Antibody Fv mutants against a PIN domain-containing protein

The target is a PIN domain-containing protein from the Terrabacteria group: MTVLNAIVDTDVFSCVYVLPRGSDPRTAGWTDALADRRVIISFQTRAEILGGARQKGWGAPRINRLQEILARTPTIHSDNDVVDAYVHLSAECREVGHPLHEKIHTADRWIAACAIAKGVELFSGDAIFHGVPNLNVHS

The starting Fv, with each chain numbered sequentially, is: VH: QVQLVQSGAEVKKPGASVKVSCKAFGYTFTFYRIHWVRQAPGQGLEWVGWINPEYDVAKYAQKFQGRVTMTRDTSISTAYMELSRLRSDDTAVYYCARAKRSGYKNALDVWGQGTMVTVSS VL: DIQMTQSPSSVSASVGDRVTIACRASQDIRKYLNWYQQRPGKAPQLLIYAASTLRSGVPSRFSGSGSGTDFTLTINSLQPEDFATYYCQQSFSTTYTFGGGTKLEIK

All structures and outcomes here come from computational predictions assessed at the binding interface, and none is measured.

The first mutant is VH R33E/I34T, in CDR-H1. VH R33 grazes target I116 and G119, while VH I34 has no consistent target contact. The mutant is predicted to be a far weaker hit than the start, which remains the working design. It cannot be reliably placed on the target. An acid may suit this uncharged patch poorly, or threonine may disturb the loop's support, but the two effects cannot be separated.

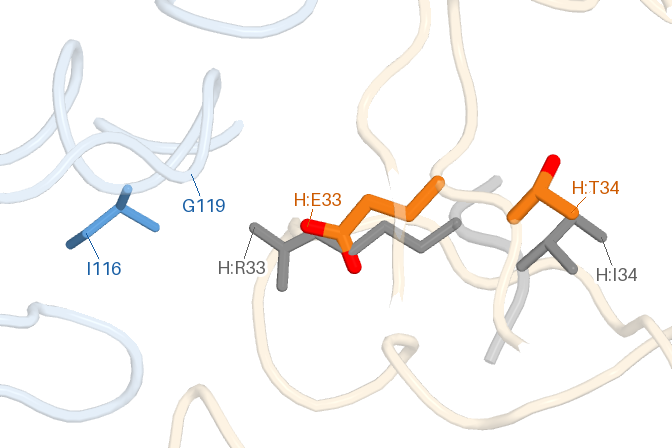
VH R33E/I34T near target I116 and G119, with old side chains in gray, new ones in orange and target residues in blue. These views use one predicted model apiece and draw its polar contacts as dashes; the text counts only contacts that most of the models share.

VL Y32T changes a CDR-L1 tyrosine that hydrogen-bonds to target H88 and E92 and rests against E92 and P133. In the prediction, this mutant underperforms the working design by a wide margin. No dependable binding mode emerges. Threonine keeps a hydroxyl, but is probably too short to reach the same partners or replace the ring's packing.

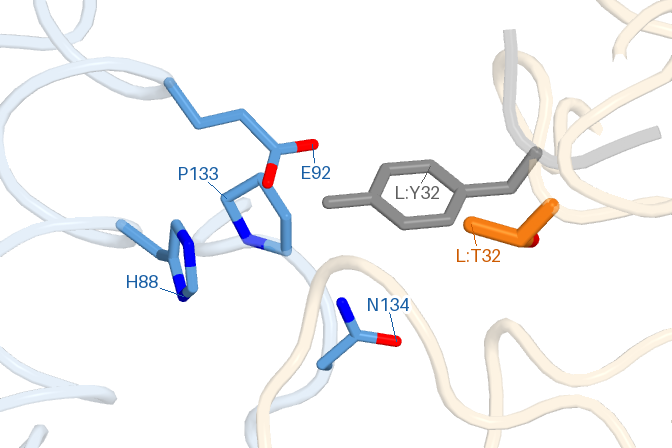
VL Y32T with target H88, E92, P133 and N134.

VH W50F alters the CDR-H2 tryptophan lying against target G119. With this mutation, the Fv is expected to bind more loosely, and its placement becomes uncertain. Glycine leaves the target backbone exposed, and a broad indole may cover that surface better than a phenyl ring.

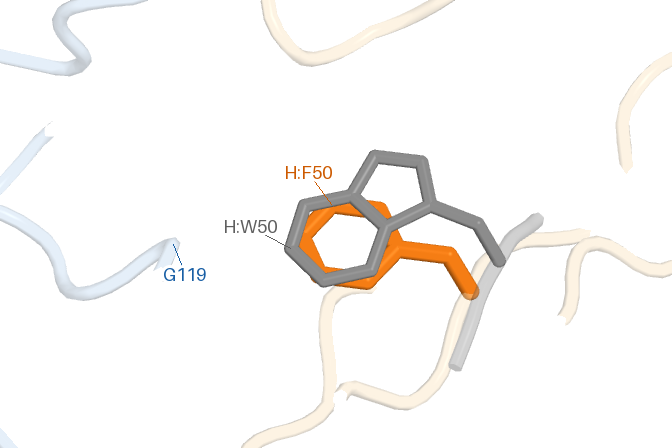
VH W50F beside target G119.

VH E54L/Y55I changes two CDR-H2 neighbors. VH E54 forms a salt bridge with target K118 but sits near the acidic D79 and D81, and VH Y55 packs against target I40, K118 and V120. The pair gives a much weaker predicted hit than the working design, with no trustworthy structure. Losing the salt bridge and the ring together may outweigh any relief of charge repulsion.

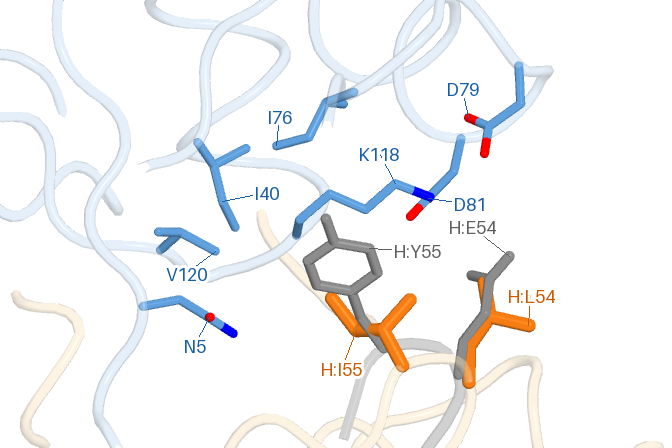
VH E54L/Y55I laid onto the working design's pose, with target I40, D79, D81, K118 and V120.

VH N52P/Y55E replaces the same tyrosine along with VH N52, which lightly contacts target A117 and K118. The Fv carrying both is computed to fall far short of the working design. Its contacts cannot be assigned with confidence. Proline could distort CDR-H2, and glutamate would bring charge to a partly hydrophobic patch, so either could be responsible.

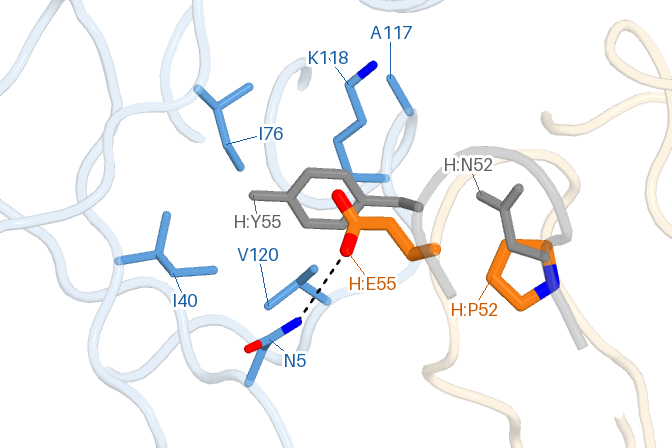
VH N52P/Y55E with target I40, A117, K118 and V120.

VL R30F changes a CDR-L1 arginine that lies along target E92, V96 and P133, forms a salt bridge with E92 and hydrogen-bonds to the G131 backbone. Once phenylalanine is in place, modelled binding is far looser. The geometry is unresolved, but a plausible cause is that the ring can make neither polar interaction.

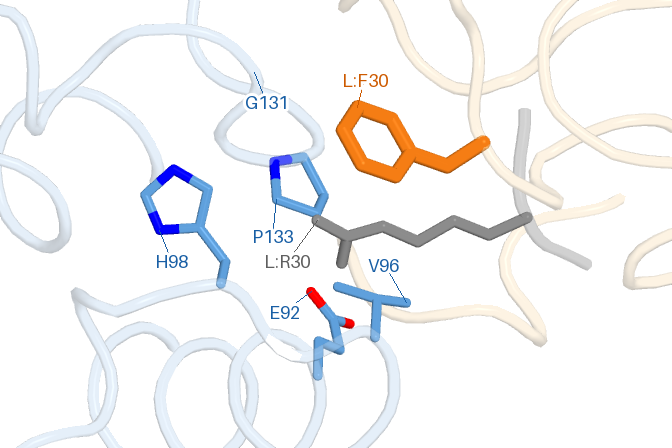
VL R30F with target E92, V96, G131 and P133.

VH K59Y/S102L alters two residues in marginal contact: K59 of CDR-H2 with target N136, and S102 of CDR-H3 with target A85, I116 and N134. This is predicted to be a far weaker hit than the working design. No convincing complex forms in the model. One or both bulkier side chains may crowd the interface, though the light original contacts do not explain so large a loss.

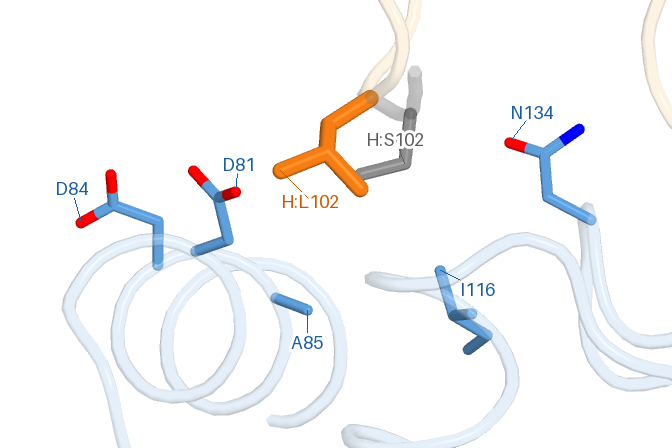
VH S102L with target D81, A85, I116 and N134.

VH F31S/R101P pairs a CDR-H1 mutation with one in CDR-H3. VH F31 has no stable target contact, and VH R101 forms a salt bridge with target D81. The mutant is predicted to outperform the working design by a large margin, and takes its place. VH P101 packs against target A117 and VH S31 brushes target D81, while VH Y104 loses its hydrogen bond to target E92. Proline may hold CDR-H3 in a suitable shape, and serine may remove unhelpful bulk, but neither can be credited alone.

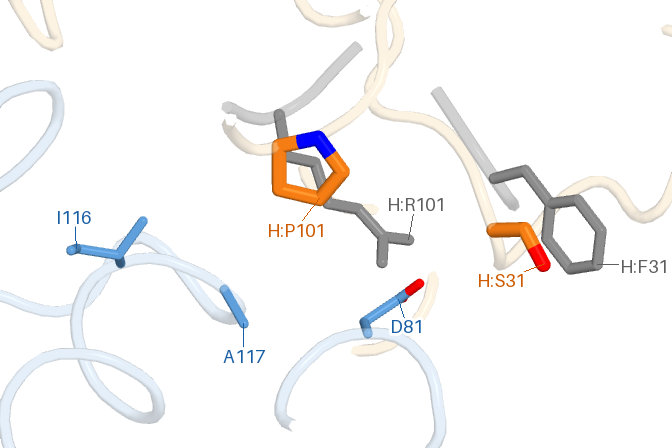
VH F31S/R101P with target D81, I116 and A117.

VH N52G removes a side chain that, in the new working design, hydrogen-bonds to the backbone of target K118. With glycine there, the Fv is expected to bind more tightly, and the mutation is carried forward. The glycine makes no lasting contact itself, but VH Y55 gains packing against target I40, and VH V57 against target G119 and V120. VH E54 is also no longer close to target D81. Glycine seemingly lets CDR-H2 settle into a better fit, worth more than the lost bond.

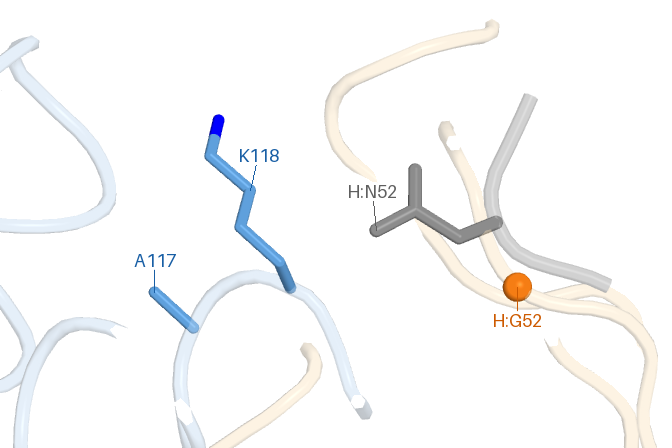
VH N52G with target A117 and K118.

VH S31D/VL Y32A changes the serine at the edge of target D81 and the tyrosine that engages target H88, E92 and P133. The result is a far weaker computed hit than the working design, and its orientation is uncertain. Aspartate may repel target D81, although the earlier VL Y32T result suggests that losing the tyrosine could be enough.

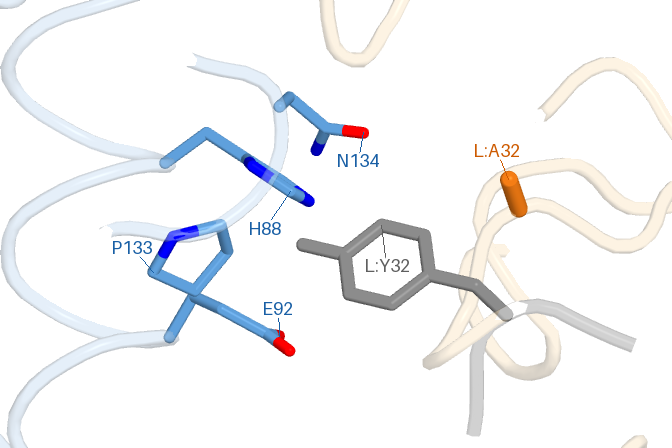
VL Y32A with target H88, E92, P133 and N134.

VH S31F/Y55R restores phenylalanine in place of the serine near target D81 and replaces the tyrosine now resting on target I40, I76 and K118. This Fv is predicted to underperform the working design severely, and yields no reliable arrangement. Arginine probably suits the two isoleucines poorly, but the returning phenylalanine may also contribute.

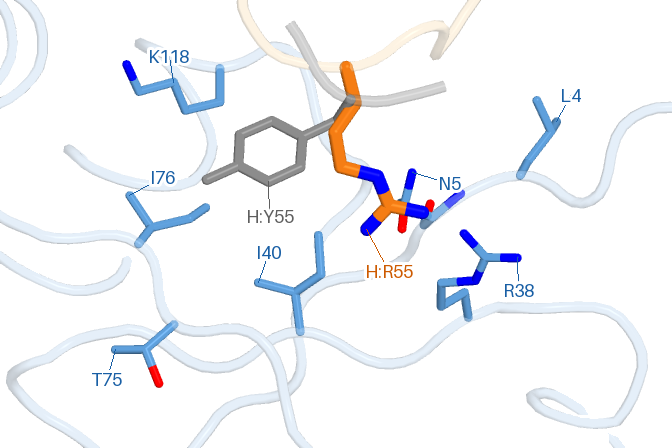
VH Y55R laid onto the working design's pose, with target R38, I40, I76 and K118.

VH R33F replaces an arginine that now hydrogen-bonds to the backbone of target I116. Predicted binding becomes tighter, and this mutant becomes the working design. VH F33 lies against target A117 and G119. VH V57 trades its contact with target G119 for one with target N5, and VH S102 gains packing against target A85. A flat, nonpolar ring probably fits these small target residues better than a flexible, charged chain does.

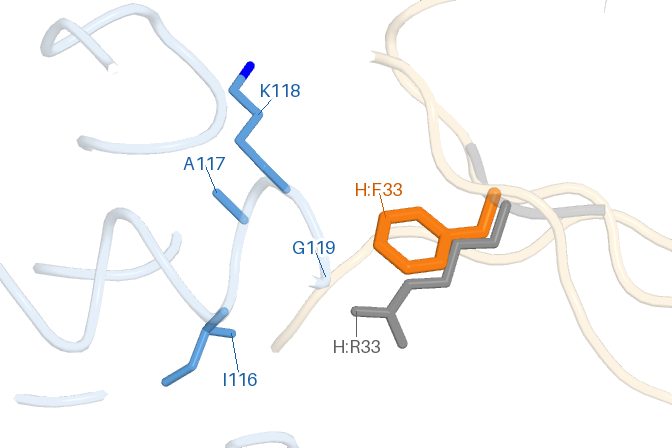
VH R33F with target I116, A117, K118 and G119.

VH T30M changes a CDR-H1 threonine that only skims target D81. The mutant is predicted to be a comparable hit to the working design and is not kept. Methionine makes the same faint contact, suggesting that its extra length finds little to pack against.

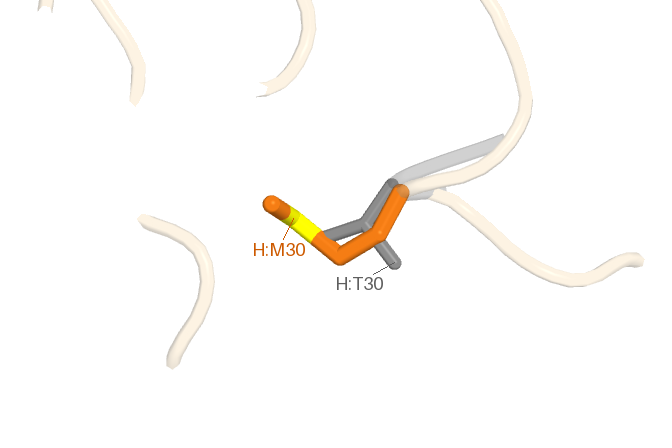
VH T30M, with no target residue near enough to be drawn.

VH F33D puts an acid in place of the ring covering target A117 and G119. The Fv carrying it is computed to bind far less well than the working design, with no well-defined position on the target. Aspartate likely gives up the packing and brings negative charge near backbone carbonyls. This agrees with the earlier VH R33E/I34T result, and here the acid is the only change.

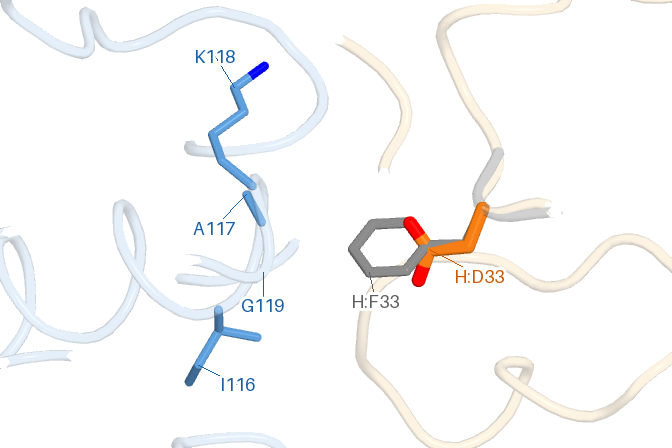
VH F33D laid onto the working design's pose, with target I116, A117, K118 and G119.

VH S31Y/VL R30F changes the serine beside target D81 and the arginine that engages target E92, V96, G131 and P133. With both in place, the Fv is expected to bind far more loosely than the working design. VH Y31 hydrogen-bonds to target N80, but VL F30 retains only the packing against target V96. Elsewhere, VH K100 loses a salt bridge with target D81, VH S102 shifts from target A85 to N134, and VH Y104 exchanges packing against target H88 for a backbone hydrogen bond to E92. VH V57 regains target G119. The new contacts apparently fail to offset the losses, and since VL R30F alone is very costly in the starting design, it is the likelier cause.

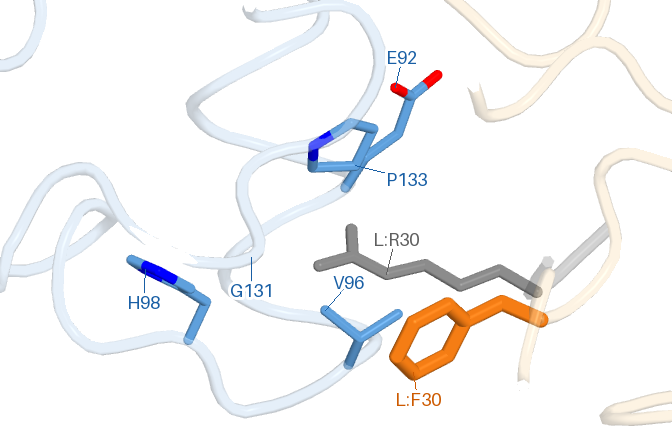
VL R30F with target E92, V96, H98, G131 and P133.

VH T30H returns to the threonine on the fringe of target D81. The prediction is a hit on a par with the working design, which stays unchanged. Histidine also hardly reaches the aspartate, so this position appears to contribute little with any of the three side chains.

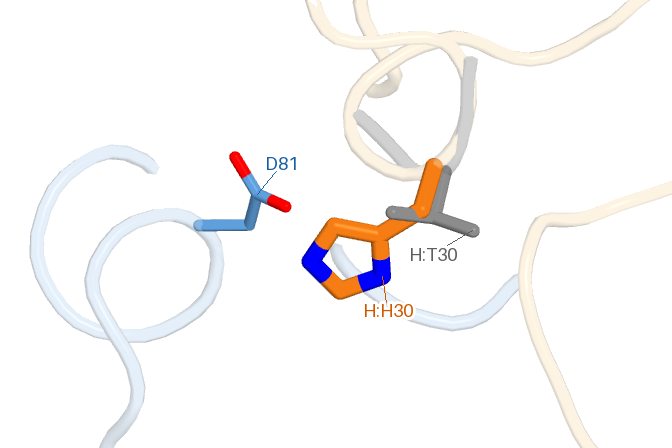
VH T30H near target D81.

The best design overall carries VH F31S/R33F/N52G/R101P with VL unchanged. Its interface is modelled with confidence, and it is predicted to bind far better than the start. Its sequence is: VH: QVQLVQSGAEVKKPGASVKVSCKAFGYTFTSYFIHWVRQAPGQGLEWVGWIGPEYDVAKYAQKFQGRVTMTRDTSISTAYMELSRLRSDDTAVYYCARAKPSGYKNALDVWGQGTMVTVSS VL: DIQMTQSPSSVSASVGDRVTIACRASQDIRKYLNWYQQRPGKAPQLLIYAASTLRSGVPSRFSGSGSGTDFTLTINSLQPEDFATYYCQQSFSTTYTFGGGTKLEIK

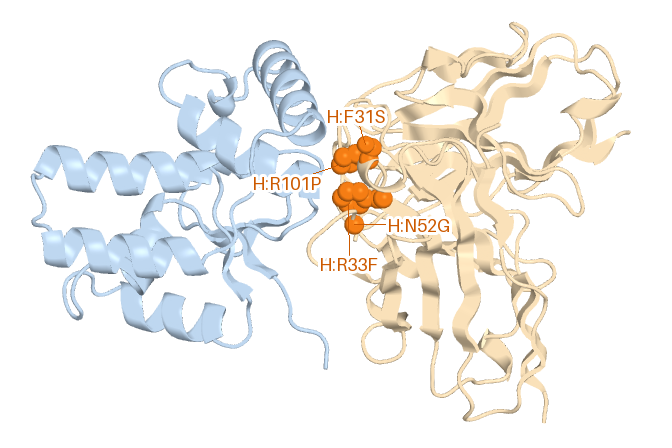
The whole final complex, with the target in pale blue, the Fv in pale orange and the side chains that differ from the start as orange spheres.

The predictions favor nonpolar rings over target A117 and G119: phenylalanine at VH 33, tryptophan at VH 50 and proline at VH 101, the last tested only together with serine at VH 31. They favor glycine at VH 52, which seems to help VH Y55 and V57 settle onto the surface around target I40, I76 and V120. VH E54 and K100 supply salt bridges to target K118 and D81. Around target H88, E92 and P133, the preference is for side chains that both pack and make polar bonds, namely arginine at VL 30 and tyrosine at VL 32. VH N106 and the backbones of VL S91 and F92 hydrogen-bond to target N134, though no mutant tests them.

The changes to avoid, by the same predictions, are an acid at VH 33, a smaller ring at VH 50, phenylalanine at VL 30 and short side chains at VL 32. Replacing VH Y55 or enlarging VH S31 also looks risky, as does VH K59Y/S102L, although that evidence comes only from double mutants. VH 30 tolerates methionine and histidine but gains nothing from either.